User: A tyrosine sits on a helix of my target, amid hydrophobic neighbours. The protein is a xylose isomerase-like TIM barrel domain-containing protein from Bacillus sp. UMB0893, and I have a 93-residue minibinder for it.

Target: MYGLFTAQNQNWFEDIVRPLNLPLAYDISHAFISFKGDNRLLLEQIEKLDSYIQYFHVVDSKGQQHDGLQLGTGKINWEPILPFLMNRPYIYEINLKDITAAVEMYESHLYLLHLSKHTYF

Starting binder: MKLVKEIKIEDLILRIYQYDDDVDDFEDEELKEKAKELIDFGKELIDDDEDVDFYIAQIYEGDNIISMGLFFSNGNKIIPFIGSNVIINFENN

The predicted pose of the binder on its target:
């Protein structure tokens, strides 16, 4: 079971994830929206769930709805999240109709690479 | 593998290869291992009965690969898995 990343049940972690040791897919944007754009609460949940998260979904948001924004153009604070992203897979939440449109997706990837201290090798 | 797209992005080059179940085209053993890990992860994400194509994307700075990721497509949409930072992080650990 993947994708449980909302704050709708404050006992969700203690009642389901921890007892079952569930592997999670964490959608950062949906979690941010569920926290009404609060970056502190977002980071705290990622820290709490760290050992259970197998991979992330990444896309930016202004915190009110699923905006589908390029990373760096919304309100998510990606810098403190980077250490959690860098040791596991993550998926950009974009569907391309054609592989030739891949350059538009790479704007988000370049943003993330520039934030990484390893981007300039 | 077959190169299907090459795009210049600032001072970097993005190369996208269609994966044909053979990672032996990579000369670097670490790249082979990381490519295999990406493909295995991508296969875990798809339905067993879904017919998908995999593409490996690499970002080059000069002759050095600084990022590698995966796309997969079912002919109607392409799902980008650009977790190539996972590979970069392994090289810097």
């Amino acid at each position: 079971m993947y994708g449980l990343f909302t704050a709708q049940n404050q006992n969700w972690f203690e009642d389901i994830v921890r007892p079952l040791n569930l592997p999670l897919a964490y959608d950062i944007s949906h979690a941010f929206i569920s926290f009404k754009g609060d970056n502190r609460l977002l980071l705290e949940q990622i820290e709490k769930l760290d050992s259970y998260i197998q991979y992330f979904h990444v896309v930016d948001s202004k915190g009110q709805q699923h905006d589908g924004l390029q990373l760096g153009t919304g309100k998510i604070n990606w810098e403190p999240i980077l250490p959690f992203l860098m040791n596991r897979p993550y998926i950009y939440e974009i569907n391309l109709k054609d592989i030739t449109a891949a350059v538009e997706m790479y704007e988000s990837h370049l943003y993330l690479l520039h934030l990484s201290k390893h981007t300039y090798f | 593998m077959k190169l299907v797209k090459e795009i210049k992005i600032e001072d970097l080059i993005l190369r996208i290869y269609q994966y044909d179940d053979d990672v032996d085209d990579f000369e670097d053993e670490e790249l082979k291992e990381k490519a295999k890990e990406l493909i295995d992860f991508g296969k875990e994400l798809i339905d067993d009965d879904e017919d998908v194509d995999f593409y490996i994307a690499q970002i080059y700075e000069g002759d050095n690969i600084i990022s590698m990721g995966l796309f997969f497509s079912n002919g109607n949409k392409i799902i980008p898995f650009i977790g190539s930072n996972v590979i970069i992080n392994f090289e810097n650990n």

How do they meet?

Advisor: Every contact and binding outcome here is a prediction from modelled complexes, not a measurement. That tyrosine is the target's Y106, touched by binder L14, I59 and F71. The binder's fifth strand lies along target residues P89 to I94, and its I78 makes a backbone hydrogen bond with target L96.

User: Is complex formation predicted to be favoured or disfavoured by the binder changes I9L, L12F and E61R?

Advisor: Neither; predicted formation is about the same. Binder L9 shifts from target L110 to Y106, F12 covers target L110 and H114, and position 61 stays unengaged. Binder E10 gains a hydrogen bond to target H114, but I78 loses its backbone bond and F71 leaves target Y106. These may cancel out. The start remains the best design so far.

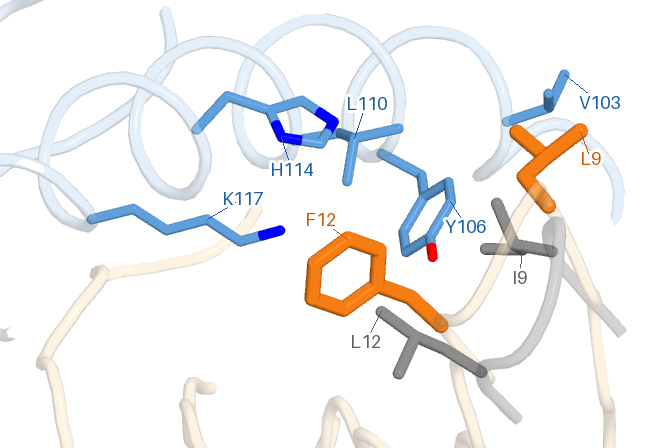
I9L and L12F near target Y106, L110 and H114, with old side chains gray, new ones orange and target residues blue. Throughout, dashed lines are the polar contacts of just the one model drawn; the description keeps to bonds found in a majority of the models.

User: Sort I78Y with P80I and N89I: predicted stronger binder, weaker binder, or no change?

Advisor: Weaker binder, and the model cannot place it reliably. In the start, binder I78 rests against target L96, D98 and I99, P80 meets target I94 and M105, and N89 has no lasting contact. Disturbing the first two could be costly, though the changes cannot be separated.

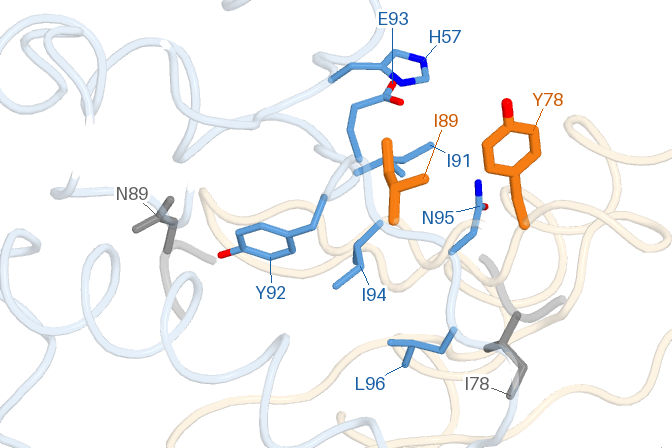
I78Y and N89I overlaid on the earlier pose, near target I91 through L96.

User: In what direction, if any, would S67R move predicted binding?

Advisor: Downward. The binder's S67, on the fourth strand, hydrogen-bonds to target H109. The much longer arginine may be unable to replace that short link, but its arrangement is too uncertain to tell.

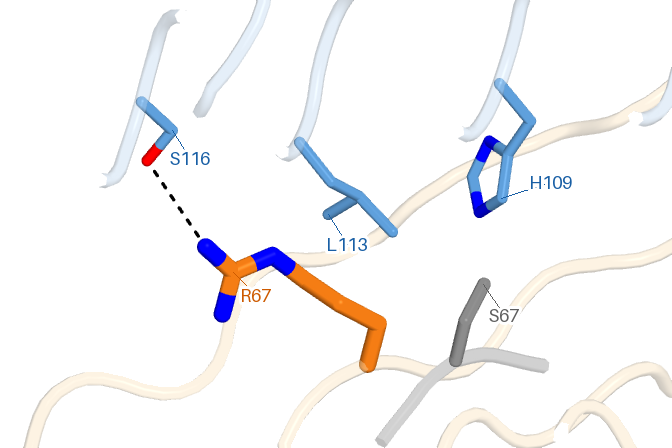
S67R beside target H109, L113 and S116.

User: Does a candidate with L14K and F71L gain or lose predicted affinity?

Advisor: It loses affinity, and no dependable complex emerges. Binder L14 normally leans on target Y106, while F71 spans target L96, I99, A102, M105 and Y106. Adding a charge and removing a ring both plausibly weaken this hydrophobic cluster.

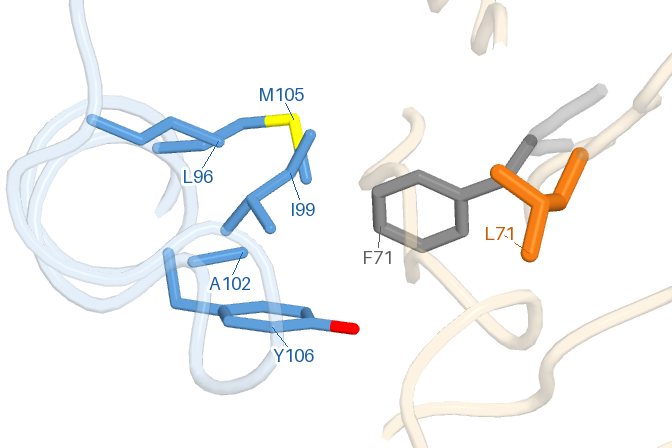
F71L among target L96, I99, A102, M105 and Y106.

User: Do F81Y, I82K and V86Q favour or disfavour the modelled complex?

Advisor: They disfavour it, leaving its geometry unresolved. On the binder's fifth strand, F81 starts against target P89 and I91, I82 against target Y92 and H109, and V86 has no regular partner. All become more polar, which may suit these largely nonpolar contacts poorly.

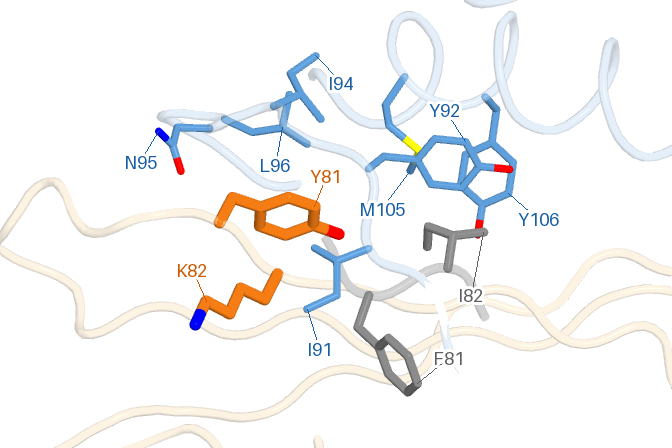
F81Y and I82K superimposed on the earlier pose, near target I91, Y92 and M105.

User: Which predicted bin takes I9Y, I16V and L45M: stronger, weaker or unchanged?

Advisor: Weaker. The original binder residues I9, I16 and L45 touch target L110, I99 and Y55, respectively. Reshaping them together may spoil the fit, but without a trustworthy placement no culprit stands out.

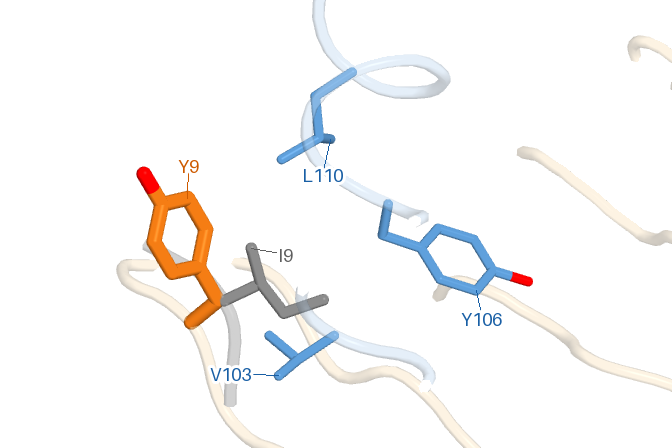
I9Y laid onto the earlier pose, beside target V103, Y106 and L110.

User: Which way would E61D with F81D move predicted binding?

Advisor: Downward, with no clear docking position. Binder E61 has no stable contact here, whereas F81 covers target P89 and I91. A small, charged aspartate is a poor substitute against those hydrocarbon side chains, making F81D the likelier cause.

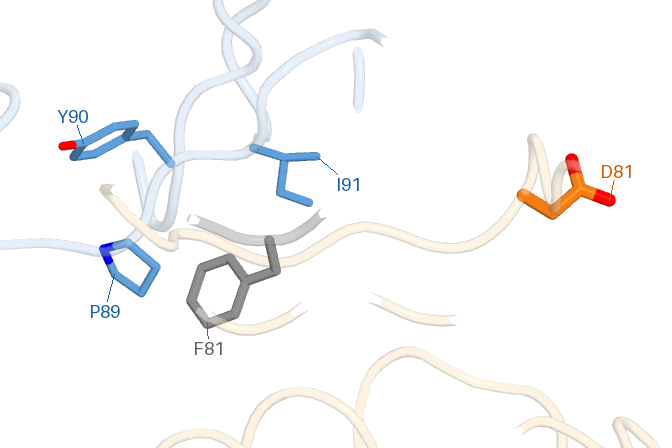
F81D overlaid on the earlier pose, near target P89, Y90 and I91.

User: Tell me whether the N76A candidate gains or loses predicted affinity.

Advisor: Neither; it comes out about level, though its placement is doubtful. Binder N76, in a loop, only grazes target K97, so there may be little to lose. The start is still the best design so far.

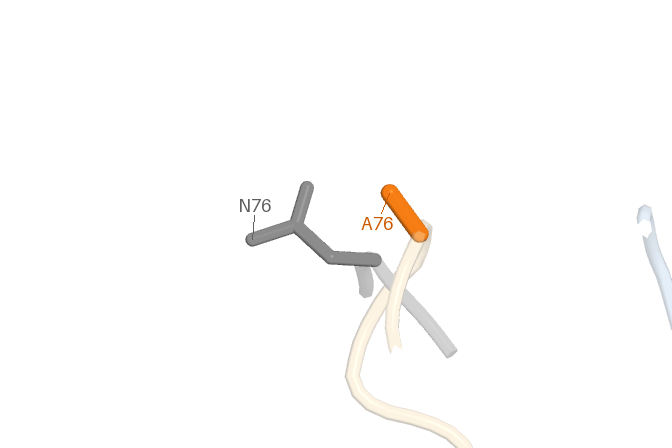
N76A, with no target residue close enough to draw.

User: Is predicted complex formation helped or hindered by I82L, G83D and N92V?

Advisor: Hindered, and the binding mode is uncertain. Beforehand, binder I82 contacts target Y92 and H109, G83 brushes target Y90, and N92 is unengaged. Leucine and aspartate are less inclined to form strands than isoleucine, so the fifth strand may suffer.

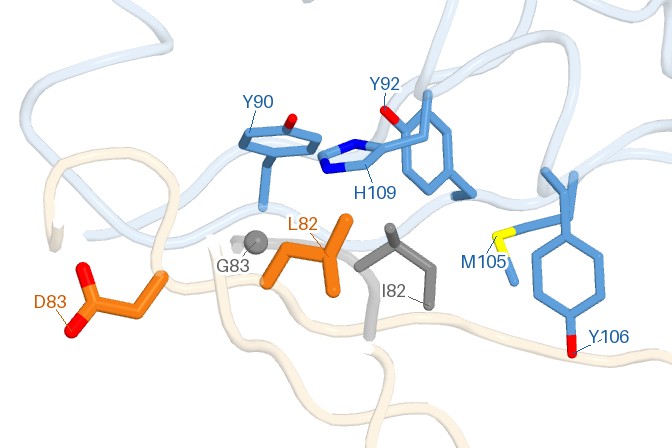
I82L and G83D near target Y90, Y92 and H109.

User: And L12F, G83V and S84M: stronger, weaker or unchanged in the prediction?

Advisor: Stronger. Binder residue 12 goes from skimming target L110 to covering L110, L113 and H114, with a backbone hydrogen bond to Y106. Binder V83 pairs its backbone with target Y90 and nestles against Y90, Y92 and H109, while the previously idle position 84 reaches target P89. Elsewhere, binder E10 bonds to target H114 and I66 meets target L113, although F71 leaves target Y106.

Valine suits strands far better than flexible glycine, so firmer pairing and broader hydrophobic cover probably help, but no single change can take the credit. All three carry forward into the new best design so far.

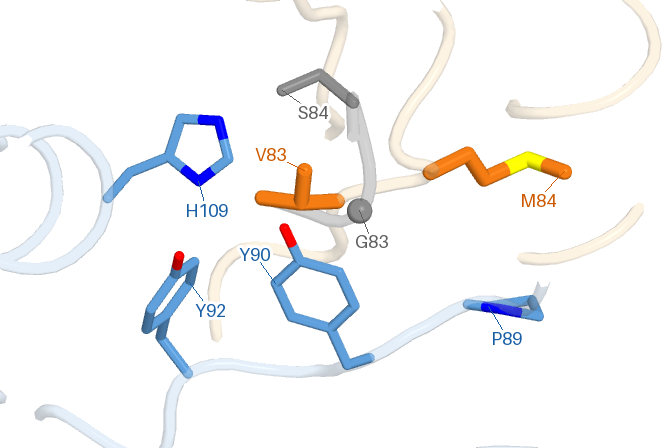
G83V and S84M beside target P89, Y90, Y92 and H109.

User: From there, where would I16W move predicted binding?

Advisor: It stays about put. On the binder's second strand, isoleucine touches target I99 and tryptophan touches A102 instead. The extra bulk seems merely to trade contacts, and it is not kept.

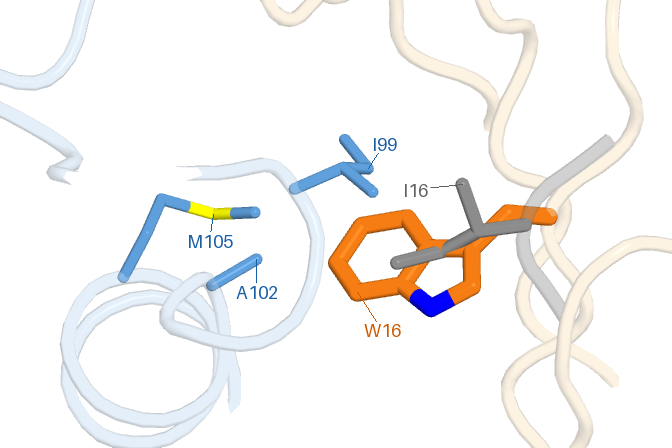
I16W near target I99, A102 and M105.

User: Does I79W gain or lose predicted affinity?

Advisor: Neither; affinity is roughly unchanged. Binder I79 has no consistent partner, and tryptophan only brushes target N95, apparently too little to matter. The best design so far keeps isoleucine.

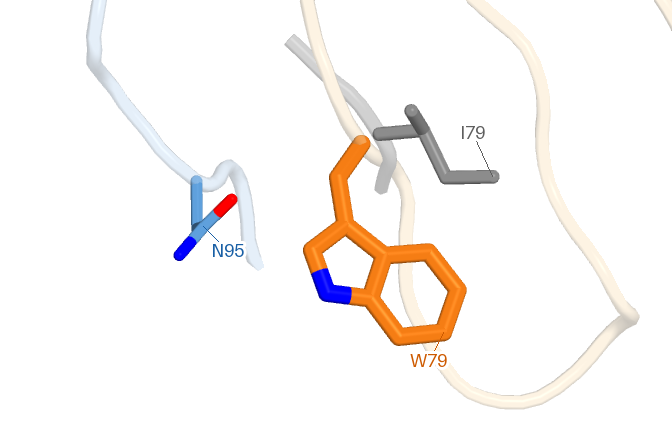
I79W beside target N95.

User: Is the modelled complex favoured or disfavoured by K5H with N76D?

Advisor: Favoured. Binder position 5, on the first strand, rests on target T100 before and after, and position 76 has no firm contact either way, so the contacts do not explain the gain. Both changes enter the best design so far.

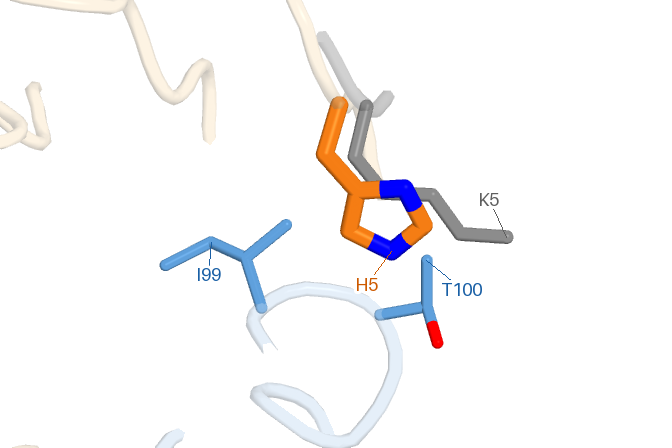
K5H near target I99 and T100.

User: On that background, is S67R predicted to give a stronger binder, a weaker one, or no change?

Advisor: A weaker binder. Arginine lies against target H109 and L113 but gives up serine's hydrogen bond to H109. Binder V83 also loses target Y92, M84 loses target P89, and N85 loses a hydrogen bond to target Y90. The long side chain may unsettle the neighbouring strand.

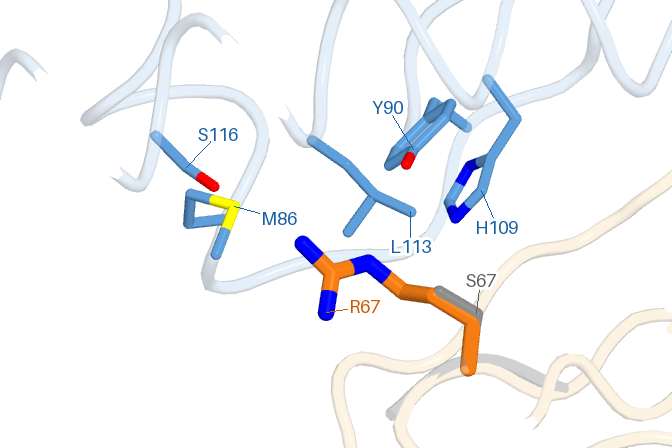
S67R among target M86, Y90, H109 and L113.

User: In what direction would I9L, S67R and P80K together move predicted binding?

Advisor: Upward. Binder L9 retains isoleucine's contacts with target Y106 and L110, and R67 trades the H109 hydrogen bond for packing against target M86, H109 and L113. Position 80, where proline now only skims target I91 and I94, gains a lysine that lies along I91 and forms a salt bridge with target E93. Binder I79 gains a backbone bond to target I94, which F71 also reaches. Against that, binder F12 and L14 lose backbone bonds to target Y106, and I66 loses its packing on target L113.

Since S67R alone does worse, its companions probably make the difference. P80K is a plausible contributor, supplying a complementary charge and removing a proline from a strand, but it is not isolated. This candidate becomes the best design so far.

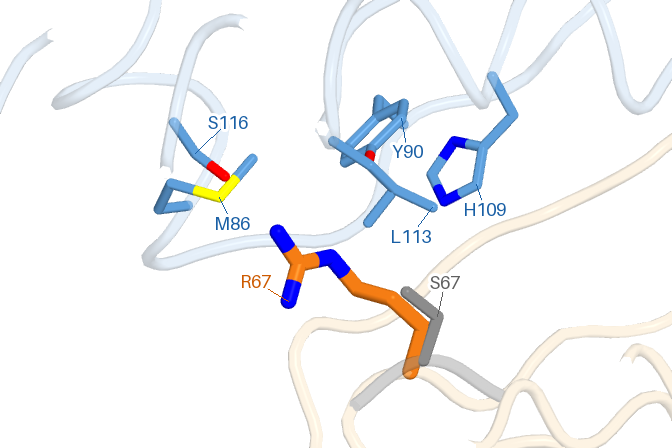
S67R near target M86, H109, L113 and S116.

User: Does L14I with I78Y gain or lose predicted affinity?

Advisor: It loses a great deal, and the binder shifts. Its I14 still touches target Y106, now joined by I16. But binder Y78 merely grazes target K97, giving up the backbone bond to L96 and the packing on L96, D98 and I99. Binder I7, Y55 and F71 also lose contacts. Tyrosine may be too bulky for this loop position, though L14I could contribute.

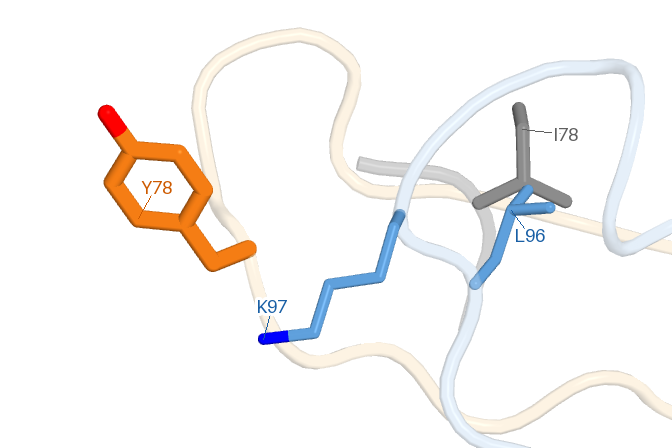
I78Y near target L96 and K97, with the old binder laid onto the new pose.

User: Do L14K, F41Y and E61M favour or disfavour predicted complex formation?

Advisor: They strongly disfavour it, and no credible arrangement appears. In the best design so far, binder L14 contacts target Y106, F41 on the first helix contacts target Y55 and P89, and E61 now has a salt bridge with target K117. Methionine cannot keep that bridge, and the other changes add polarity to hydrophobic contacts, so any could be responsible.

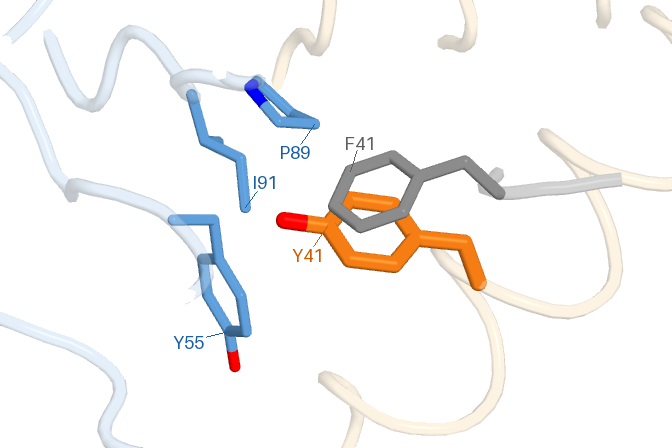
F41Y beside target Y55, P89 and I91.

User: Sort L9Y, D11E and I66R into a predicted bin: stronger, weaker or unchanged.

Advisor: Much weaker, with the binder's position in doubt. Binder L9 fits against target Y106 and L110, whereas D11 and I66 only brush target K117 and L113, respectively. Tyrosine may crowd the helix, although the other changes are not ruled out.

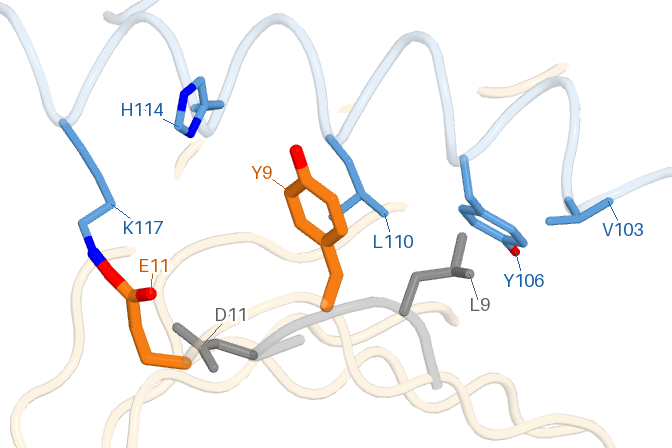
L9Y and D11E near target Y106, L110, H114 and K117.

User: Which way would I79W move predicted binding on the current background?

Advisor: Upward. Binder residue 79 keeps its backbone bond to target I94, and F71 loses contact with target A102, so the contacts offer no explanation. The same change is neutral on the earlier background, suggesting that its value depends on its surroundings. It is carried forward.

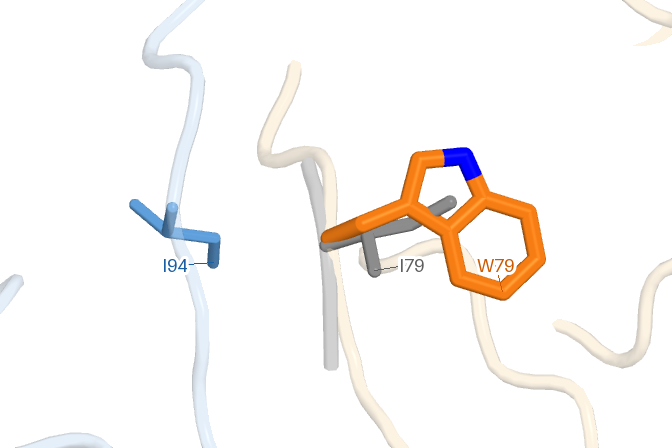
I79W beside target I94.

User: Which design is best overall?

Advisor: That one, which is predicted to bind far better than the start, with a confidently modelled interface. It carries K5H, I9L, L12F, S67R, N76D, I79W, P80K, G83V and S84M.

Final binder: MKLVHEIKLEDFILRIYQYDDDVDDFEDEELKEKAKELIDFGKELIDDDEDVDFYIAQIYEGDNIIRMGLFFSNGDKIWKFIVMNVIINFENN

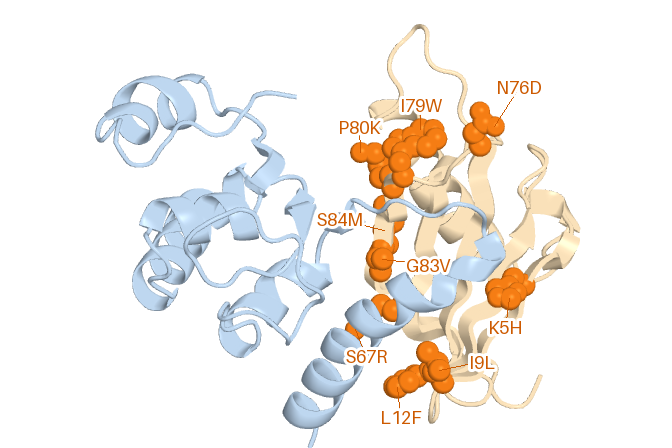
The whole final complex, with the target pale blue, the binder pale orange and side chains that differ from the start as orange spheres.

User: What does this target want from a binder?

Advisor: The predictions favour backbone pairing along the target's strand and adjoining loop, with binder I78, W79, F81 and V83 bonding to target L96, I94, Y92 and Y90, respectively. The accompanying side chains are hydrophobic, with a strand-friendly valine at 83, while a lysine at binder position 80 complements target E93.

They also favour nonpolar cover around the target's helix: aliphatic binder residues at 7, 9, 14 and 59 against Y106, and phenylalanine at 12 against L110 and L113. Binder I16 and F71 cover target I99, F41 and L45 cover target Y55, and E10 supplies a hydrogen bond to target H114.

The predictions discourage tyrosine at binder positions 9 and 78, lysine at 14, and more polar residues at 81, although each is seen only alongside other changes. Arginine at 67 is unfavourable as a lone change and appears in an improved design only with I9L and P80K.